Interviewer: The target is a DUF4864 domain-containing protein from Aminobacter carboxidus, with this sequence: MRSAAIALMLLVLALPARADHFSIHEVQKTITEQITAFRSGDHARAYELSAPNVRENYPTLASYMALIKDSFQPIADARAFVFGPVDEINISTITQEVIIEGSDGGTYQAFYTLELQGDGVWRITGVTIQQANDRLI

The starting nanobody is: QVQLVESGGGLVQAGGSLRLSCTASGRTSGLNAMAWFRQAPGKEREFLATVFLSSGSTYYMDSVKGRFTISRDKGKNTVYLQMDSLKPEDTAVYYCTADENGPYNYQYWGQGTQVTVSS

Predicted complex (target, then binder):
Amino acid sequence: MRSAAIALMLLVLALPARADHFSIHEVQKTITEQITAFRSGDHARAYELSAPNVRENYPTLASYMALIKDSFQPIADARAFVFGPVDEINISTITQEVIIEGSDGGTYQAFYTLELQGDGVWRITGVTIQQANDRLI
Amino acid sequence: QVQLVESGGGLVQAGGSLRLSCTASGRTSGLNAMAWFRQAPGKEREFLATVFLSSGSTYYMDSVKGRFTISRDKGKNTVYLQMDSLKPEDTAVYYCTADENGPYNYQYWGQGTQVTVSS
């Protein structure tokens, strides 16, 4: 038996399993699409990007947009935003911090929770928002 | 389309200070924000601070708040990271990033500048 047949034995290094760069990109895409939908007035699209639990609690587009106006205006009117840290809760649940420049010039922290849906789409199950730096003082 | 060049890295003793700078060039009119990240050996990139270019508003992670200050030179598309009270744990490659409207954040990255804090 000639050792030449073994010379092609590849060391299969298991790459570190980065917890799914694809999932993080898909989460960020959903968030970007929702903020873009608010900016363009495509409220039906913004509503579609929320998960069933949100739509069950706000079963009409009108009721959903009333929530957004009453409690999430800095998101709805965001001038700009950037992504902060991501926290991968599990394979199907990701929390993404978003730093938002509001139309008032203020800086806000938003914490988006997204869940992978049965159709393979990441949808928003919850958002909390606060003005930045108030929490740390 | 946008090039970012960092400078100001180096070796410093613990407790010391450094000022990093990052100059954006090219098609910069669409940029919304600039930010600083760092990557220590064997660790993931860590978001540190951002400045929104329209308002000048800033945001800092807790790990650097009070020690690091992000600022900008409005006329030169340059942002700075003033780093005070440096610790050995701040040793990393520091990256400038920039964001514009698009489907994903942080489209532009500098090459990085090394900061080494000796004990």

Where does it sit?

Designer: Mainly against the target's strands around A80 to P85 and E97 to Q109, with each chain numbered sequentially. Every structure and outcome here comes from computation, with nothing measured.

Interviewer: The first round tries F52->N in the binder's CDR2. What happens?

Designer: Predicted affinity falls sharply. F52 lies against target A80, F81, V82, I99, I100 and E101, a largely hydrophobic patch. Small, polar asparagine probably cannot cover it, though the variant has no reliable pose to inspect.

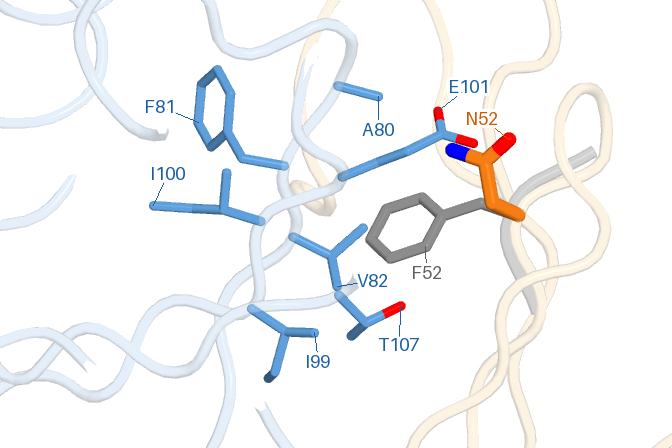
F52->N laid onto the earlier pose, with the old side chain gray, the new orange, and target residues, including F81 and I99, blue. The close-ups each come from a single predicted structure, whose polar contacts are dashed; the text counts only contacts that most of the models share.

Interviewer: And S54->D/Y59->I, both in CDR2?

Designer: The pair is predicted to impair binding severely, and cannot be placed confidently. S54 only grazes target R79 and E101, whereas Y59 hydrogen-bonds to target E97 and Q109 and rests against I99, T107, Q109 and A132. Tyrosine has more to lose, but this round cannot separate the mutations.

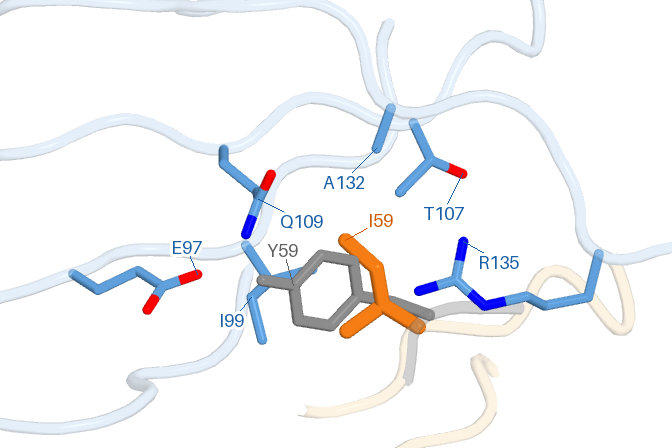
Y59->I beside target E97, I99 and Q109.

Interviewer: What about Y59->T/N105->Y?

Designer: Predicted binding is greatly reduced, with no dependable pose. Threonine keeps a hydroxyl but lacks tyrosine's reach, while CDR3 gains bulk where N105 meets target V82 and F83. Either could matter.

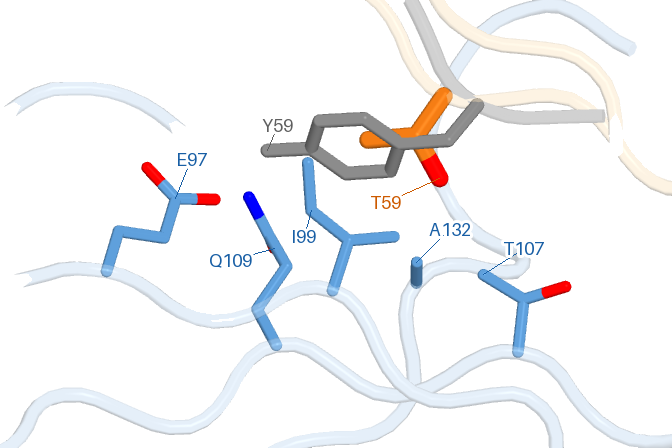
Y59->T with target E97, T107 and Q109.

Interviewer: How does F52->V fare?

Designer: Predicted affinity falls steeply, and the pose is uncertain. Valine is hydrophobic, but seems too small to span target F81 and I99 as the ring does.

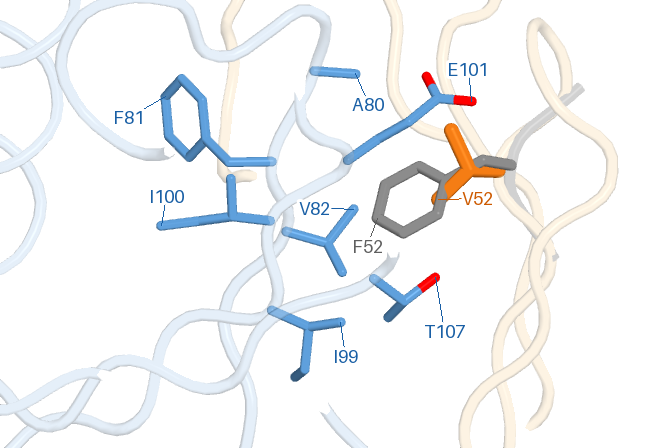
F52->V laid onto the earlier pose, near target F81, V82 and I99.

Interviewer: And Y59->V?

Designer: It is predicted to diminish binding greatly, again without a trustworthy pose. Replacing this tyrosine is enough by itself, plausibly because valine offers neither a ring for target I99 nor a hydroxyl for E97 and Q109.

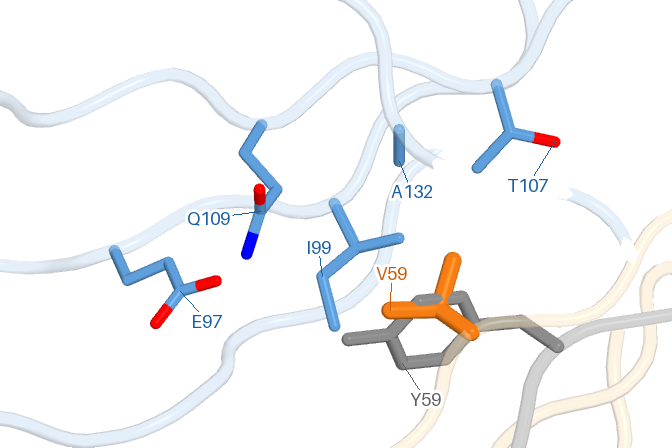
Y59->V among target E97, I99 and Q109.

Interviewer: What does P103->D do in CDR3?

Designer: Predicted binding is reduced, so the starting sequence remains the working design. Proline brushes target K29 and T32; aspartate brushes H25 and K29 without forming a salt bridge. Binder Y60 gains a backbone hydrogen bond to target D134, but losing proline's rigidity may cost more.

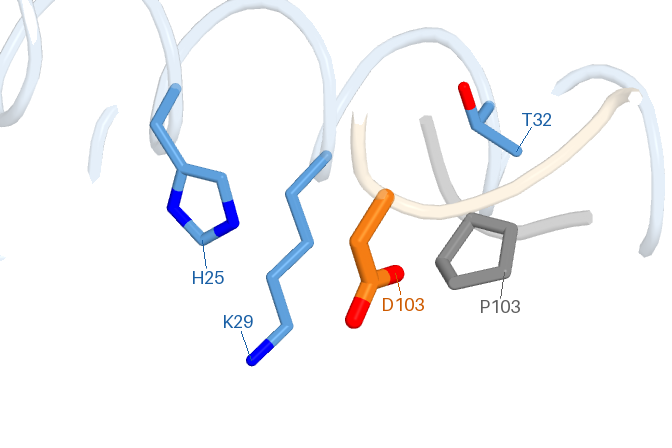
P103->D near target H25, K29 and T32.

Interviewer: And N32->S, in CDR1?

Designer: Predicted affinity rises, and this becomes the working design. Asparagine sits against target A80, which serine hardly reaches. Binder N101 now contacts A80, and binder N105 hydrogen-bonds to the backbone of target F83. The smaller residue may give CDR3 room to settle.

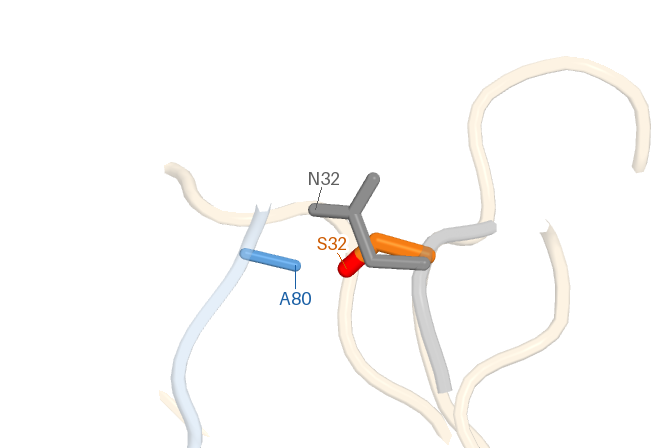
N32->S beside target A80.

Interviewer: What comes of D99->N/Q107->A, in CDR3?

Designer: Together they are predicted to improve binding, and both are kept. Binder residue 99 skims target F81 and V82 before and after, while 107 makes no lasting contact. Binder S54 gains a hydrogen bond to target R79, and N105 shifts its packing from target V82 to F81. Binder T50 and N101 lose their contacts with V82 and A80. Removing a charge or trimming a side chain might reshape the loop, but neither mutation is isolated.

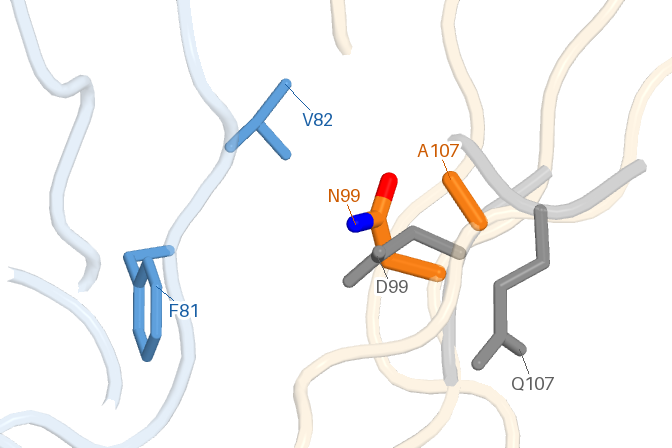
D99->N/Q107->A with target F81 and V82.

Interviewer: How about P103->S?

Designer: Predicted affinity falls. In the working design, P103 now makes a backbone hydrogen bond to target T36; serine merely grazes T32. Binder N105 also loses its packing on target F81, although other contacts form at F81 and V82. Proline probably holds the loop in a useful shape.

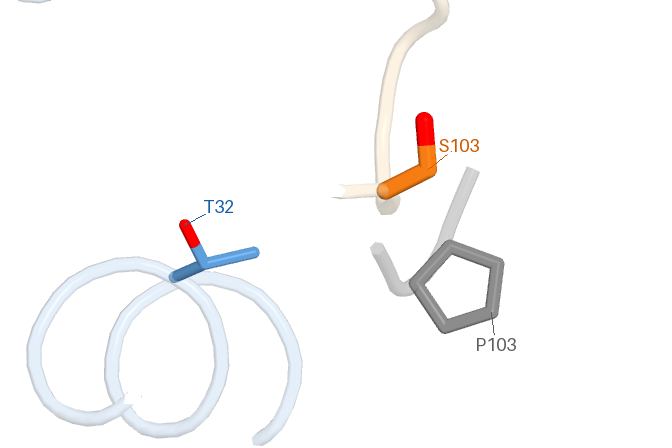
P103->S near target T32, with the old binder laid onto the new pose.

Interviewer: And P103->T/N105->Y?

Designer: This is predicted to impair binding heavily. Threonine loses the bond to target T36. N105 lies against target F81 and hydrogen-bonds to its backbone, whereas tyrosine meets H25 instead. The bond from binder S54 to target R79 also goes. CDR3 appears displaced, by either mutation or both.

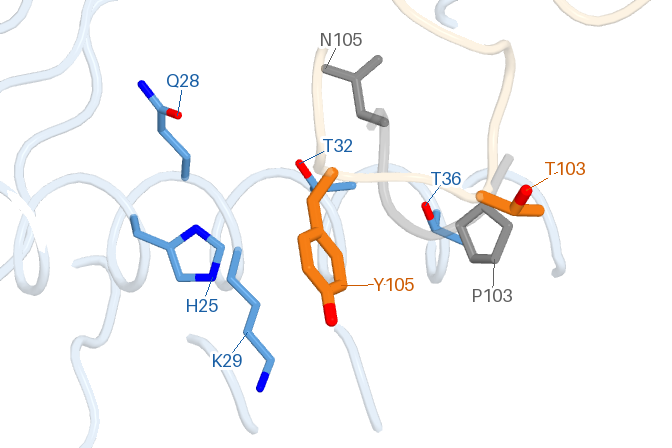
P103->T/N105->Y near target H25, T32 and T36, with the old binder laid onto the new pose.

Interviewer: What happens with Y59->R?

Designer: Predicted binding is much reduced. Arginine forms salt bridges with target E97 and D134 and still meets I99 and Q109, but loses tyrosine's hydrogen bond to Q109 and its packing against T107 and A132. Complementary charge apparently cannot replace a flat ring with a well-placed hydroxyl.

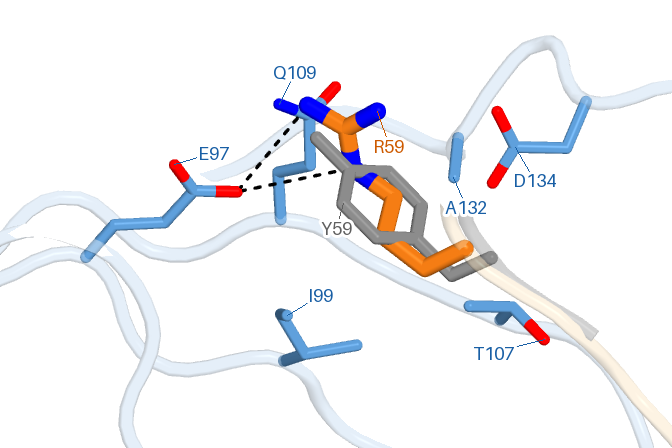
Y59->R with target E97, Q109 and D134.

Interviewer: And S57->R/P103->G?

Designer: The combination is predicted to diminish binding. In CDR2, arginine keeps serine's hydrogen bond to the backbone of target G105 and adds contact with L136, but approaches the like-charged R135. Glycine loses the bond to target T36, and binder S54 and S55 each lose a hydrogen bond. Repulsion or a looser loop could outweigh the gains, which include a salt bridge from binder K65 to target D134.

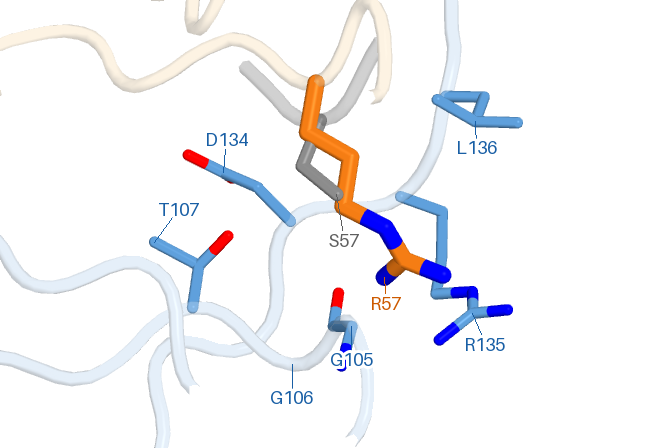
S57->R near target G105, R135 and L136.

Interviewer: What about S57->I/N99->I?

Designer: Predicted binding is essentially unchanged, so the working design stays. Binder position 57 gives up its bond to target G105, and S54 and S55 each lose one too. Meanwhile, the binder's new I99 rests on target V82, and its N101 engages target F81. Gains in CDR3 may offset losses in CDR2.

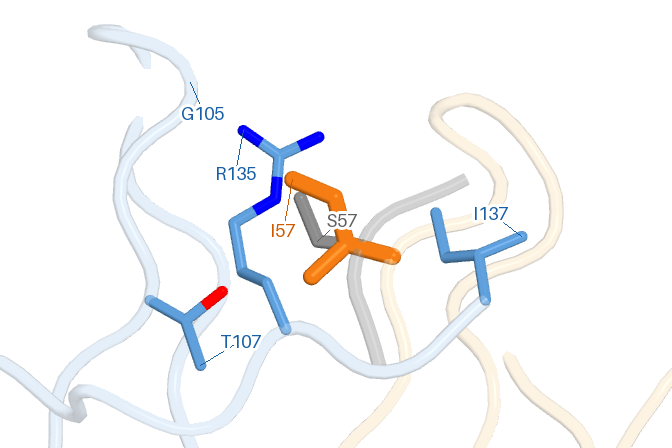
S57->I beside target G105 and T107.

Interviewer: And S55->L, in CDR2?

Designer: Predicted affinity falls. Serine hydrogen-bonds to target E101 through both backbone and side chain. Leucine instead leans on R79 and E101, and although binder S57 picks up a bond to E101, this charged spot seems to suit the small polar residue better.

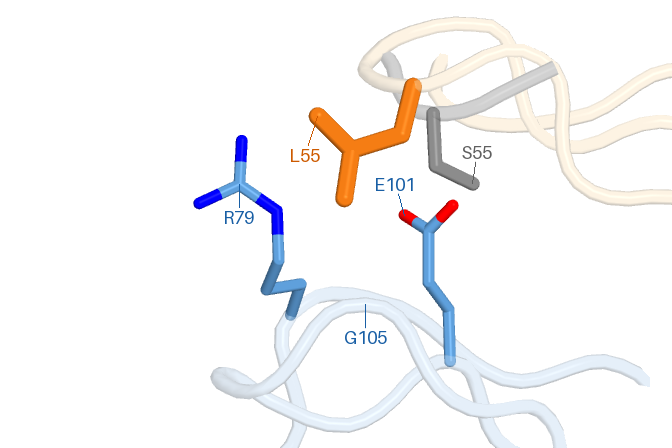
S55->L with target R79 and E101.

Interviewer: What does Y106->T do in CDR3?

Designer: It is predicted to boost binding and joins the working design. Y106 contacts target V82 and F83 in the starting complex, but by this round neither it nor threonine touches the target consistently. The contacts do not explain the gain.

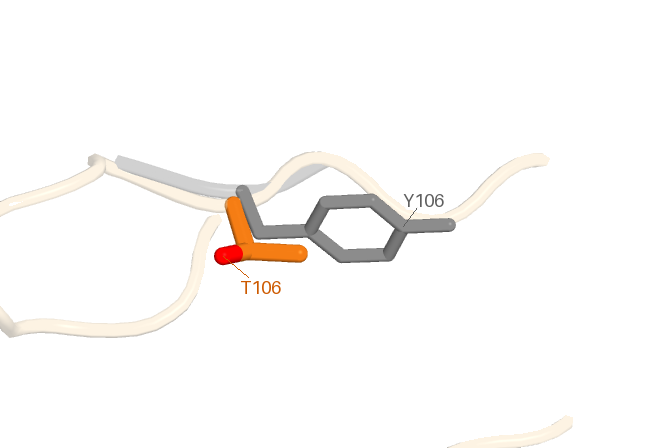
Y106->T, with no target residue close enough to draw.

Interviewer: How does Y59->N/N99->Q fare?

Designer: Predicted binding is strongly reduced. Of tyrosine's partners, asparagine retains only target I99. Glutamine settles against target V82 and binder N101 gains hydrogen bonds, but binder M61 leaves target P85 and N105 loses its bond to target F81. The result fits the other Y59 replacements, though glutamine may contribute.

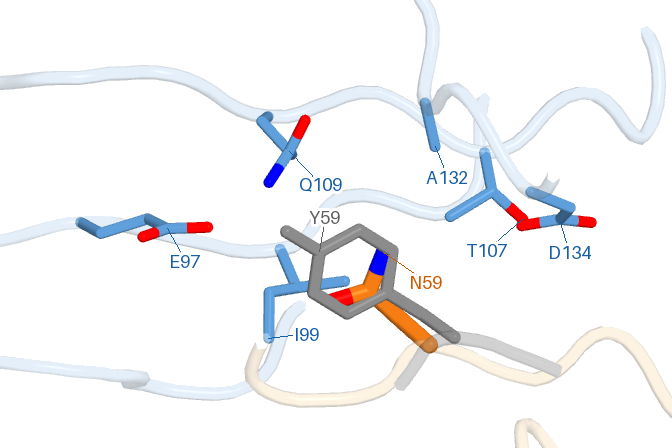
Y59->N among target E97, I99 and Q109.

Interviewer: And F52->M?

Designer: Predicted affinity falls a long way. Methionine keeps contact with target I99 and E101 but loses A80, F81 and I100, and binder Y59 slips off target T107. A flexible hydrophobic chain seems a poor substitute for the broad ring.

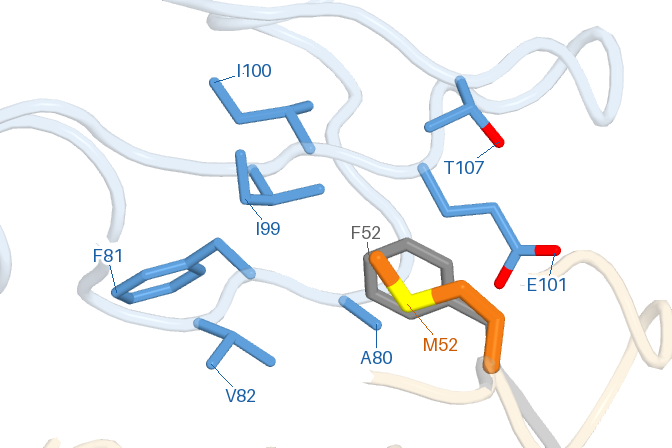
F52->M with target A80, F81, I99 and E101.

Interviewer: Which design comes out best overall?

Designer: The one carrying N32->S/D99->N/Y106->T/Q107->A. Its predicted binding is greatly improved over the start, and its interface is modelled with confidence. Its sequence is: QVQLVESGGGLVQAGGSLRLSCTASGRTSGLSAMAWFRQAPGKEREFLATVFLSSGSTYYMDSVKGRFTISRDKGKNTVYLQMDSLKPEDTAVYYCTANENGPYNTAYWGQGTQVTVSS

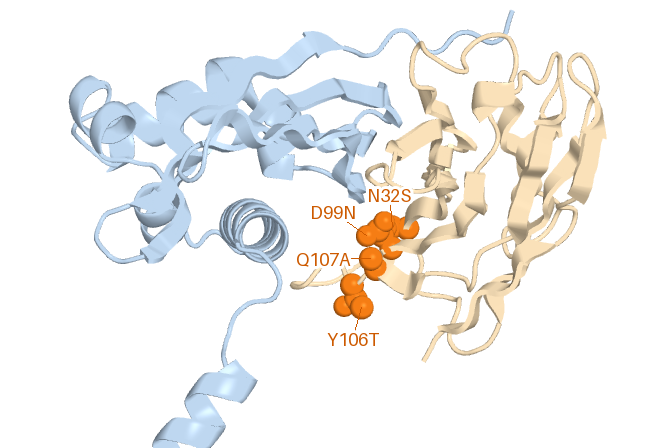
The final complex, with the target pale blue, the binder pale orange and the changed side chains as orange spheres.

Interviewer: What does this target want from a binder?

Designer: The predictions favor two aromatic anchors in CDR2: F52 covering the patch around target F81 and I99, and Y59 laying its ring on I99 while bonding to E97 and Q109. Around them, they favor a small polar S55 for target E101, proline at 103 near T36 and, less certainly, N105 against target F81. Framework F47 and M61 add hydrophobic contact around target P85, though neither is varied.

The predicted gains come from the margins: serine at binder position 32, threonine at 106, and N99 with A107 as a pair. The changes to avoid are swapping either anchor for a nonaromatic residue, putting a bulky hydrophobe at 55 and giving up P103, even when new contacts appear in exchange.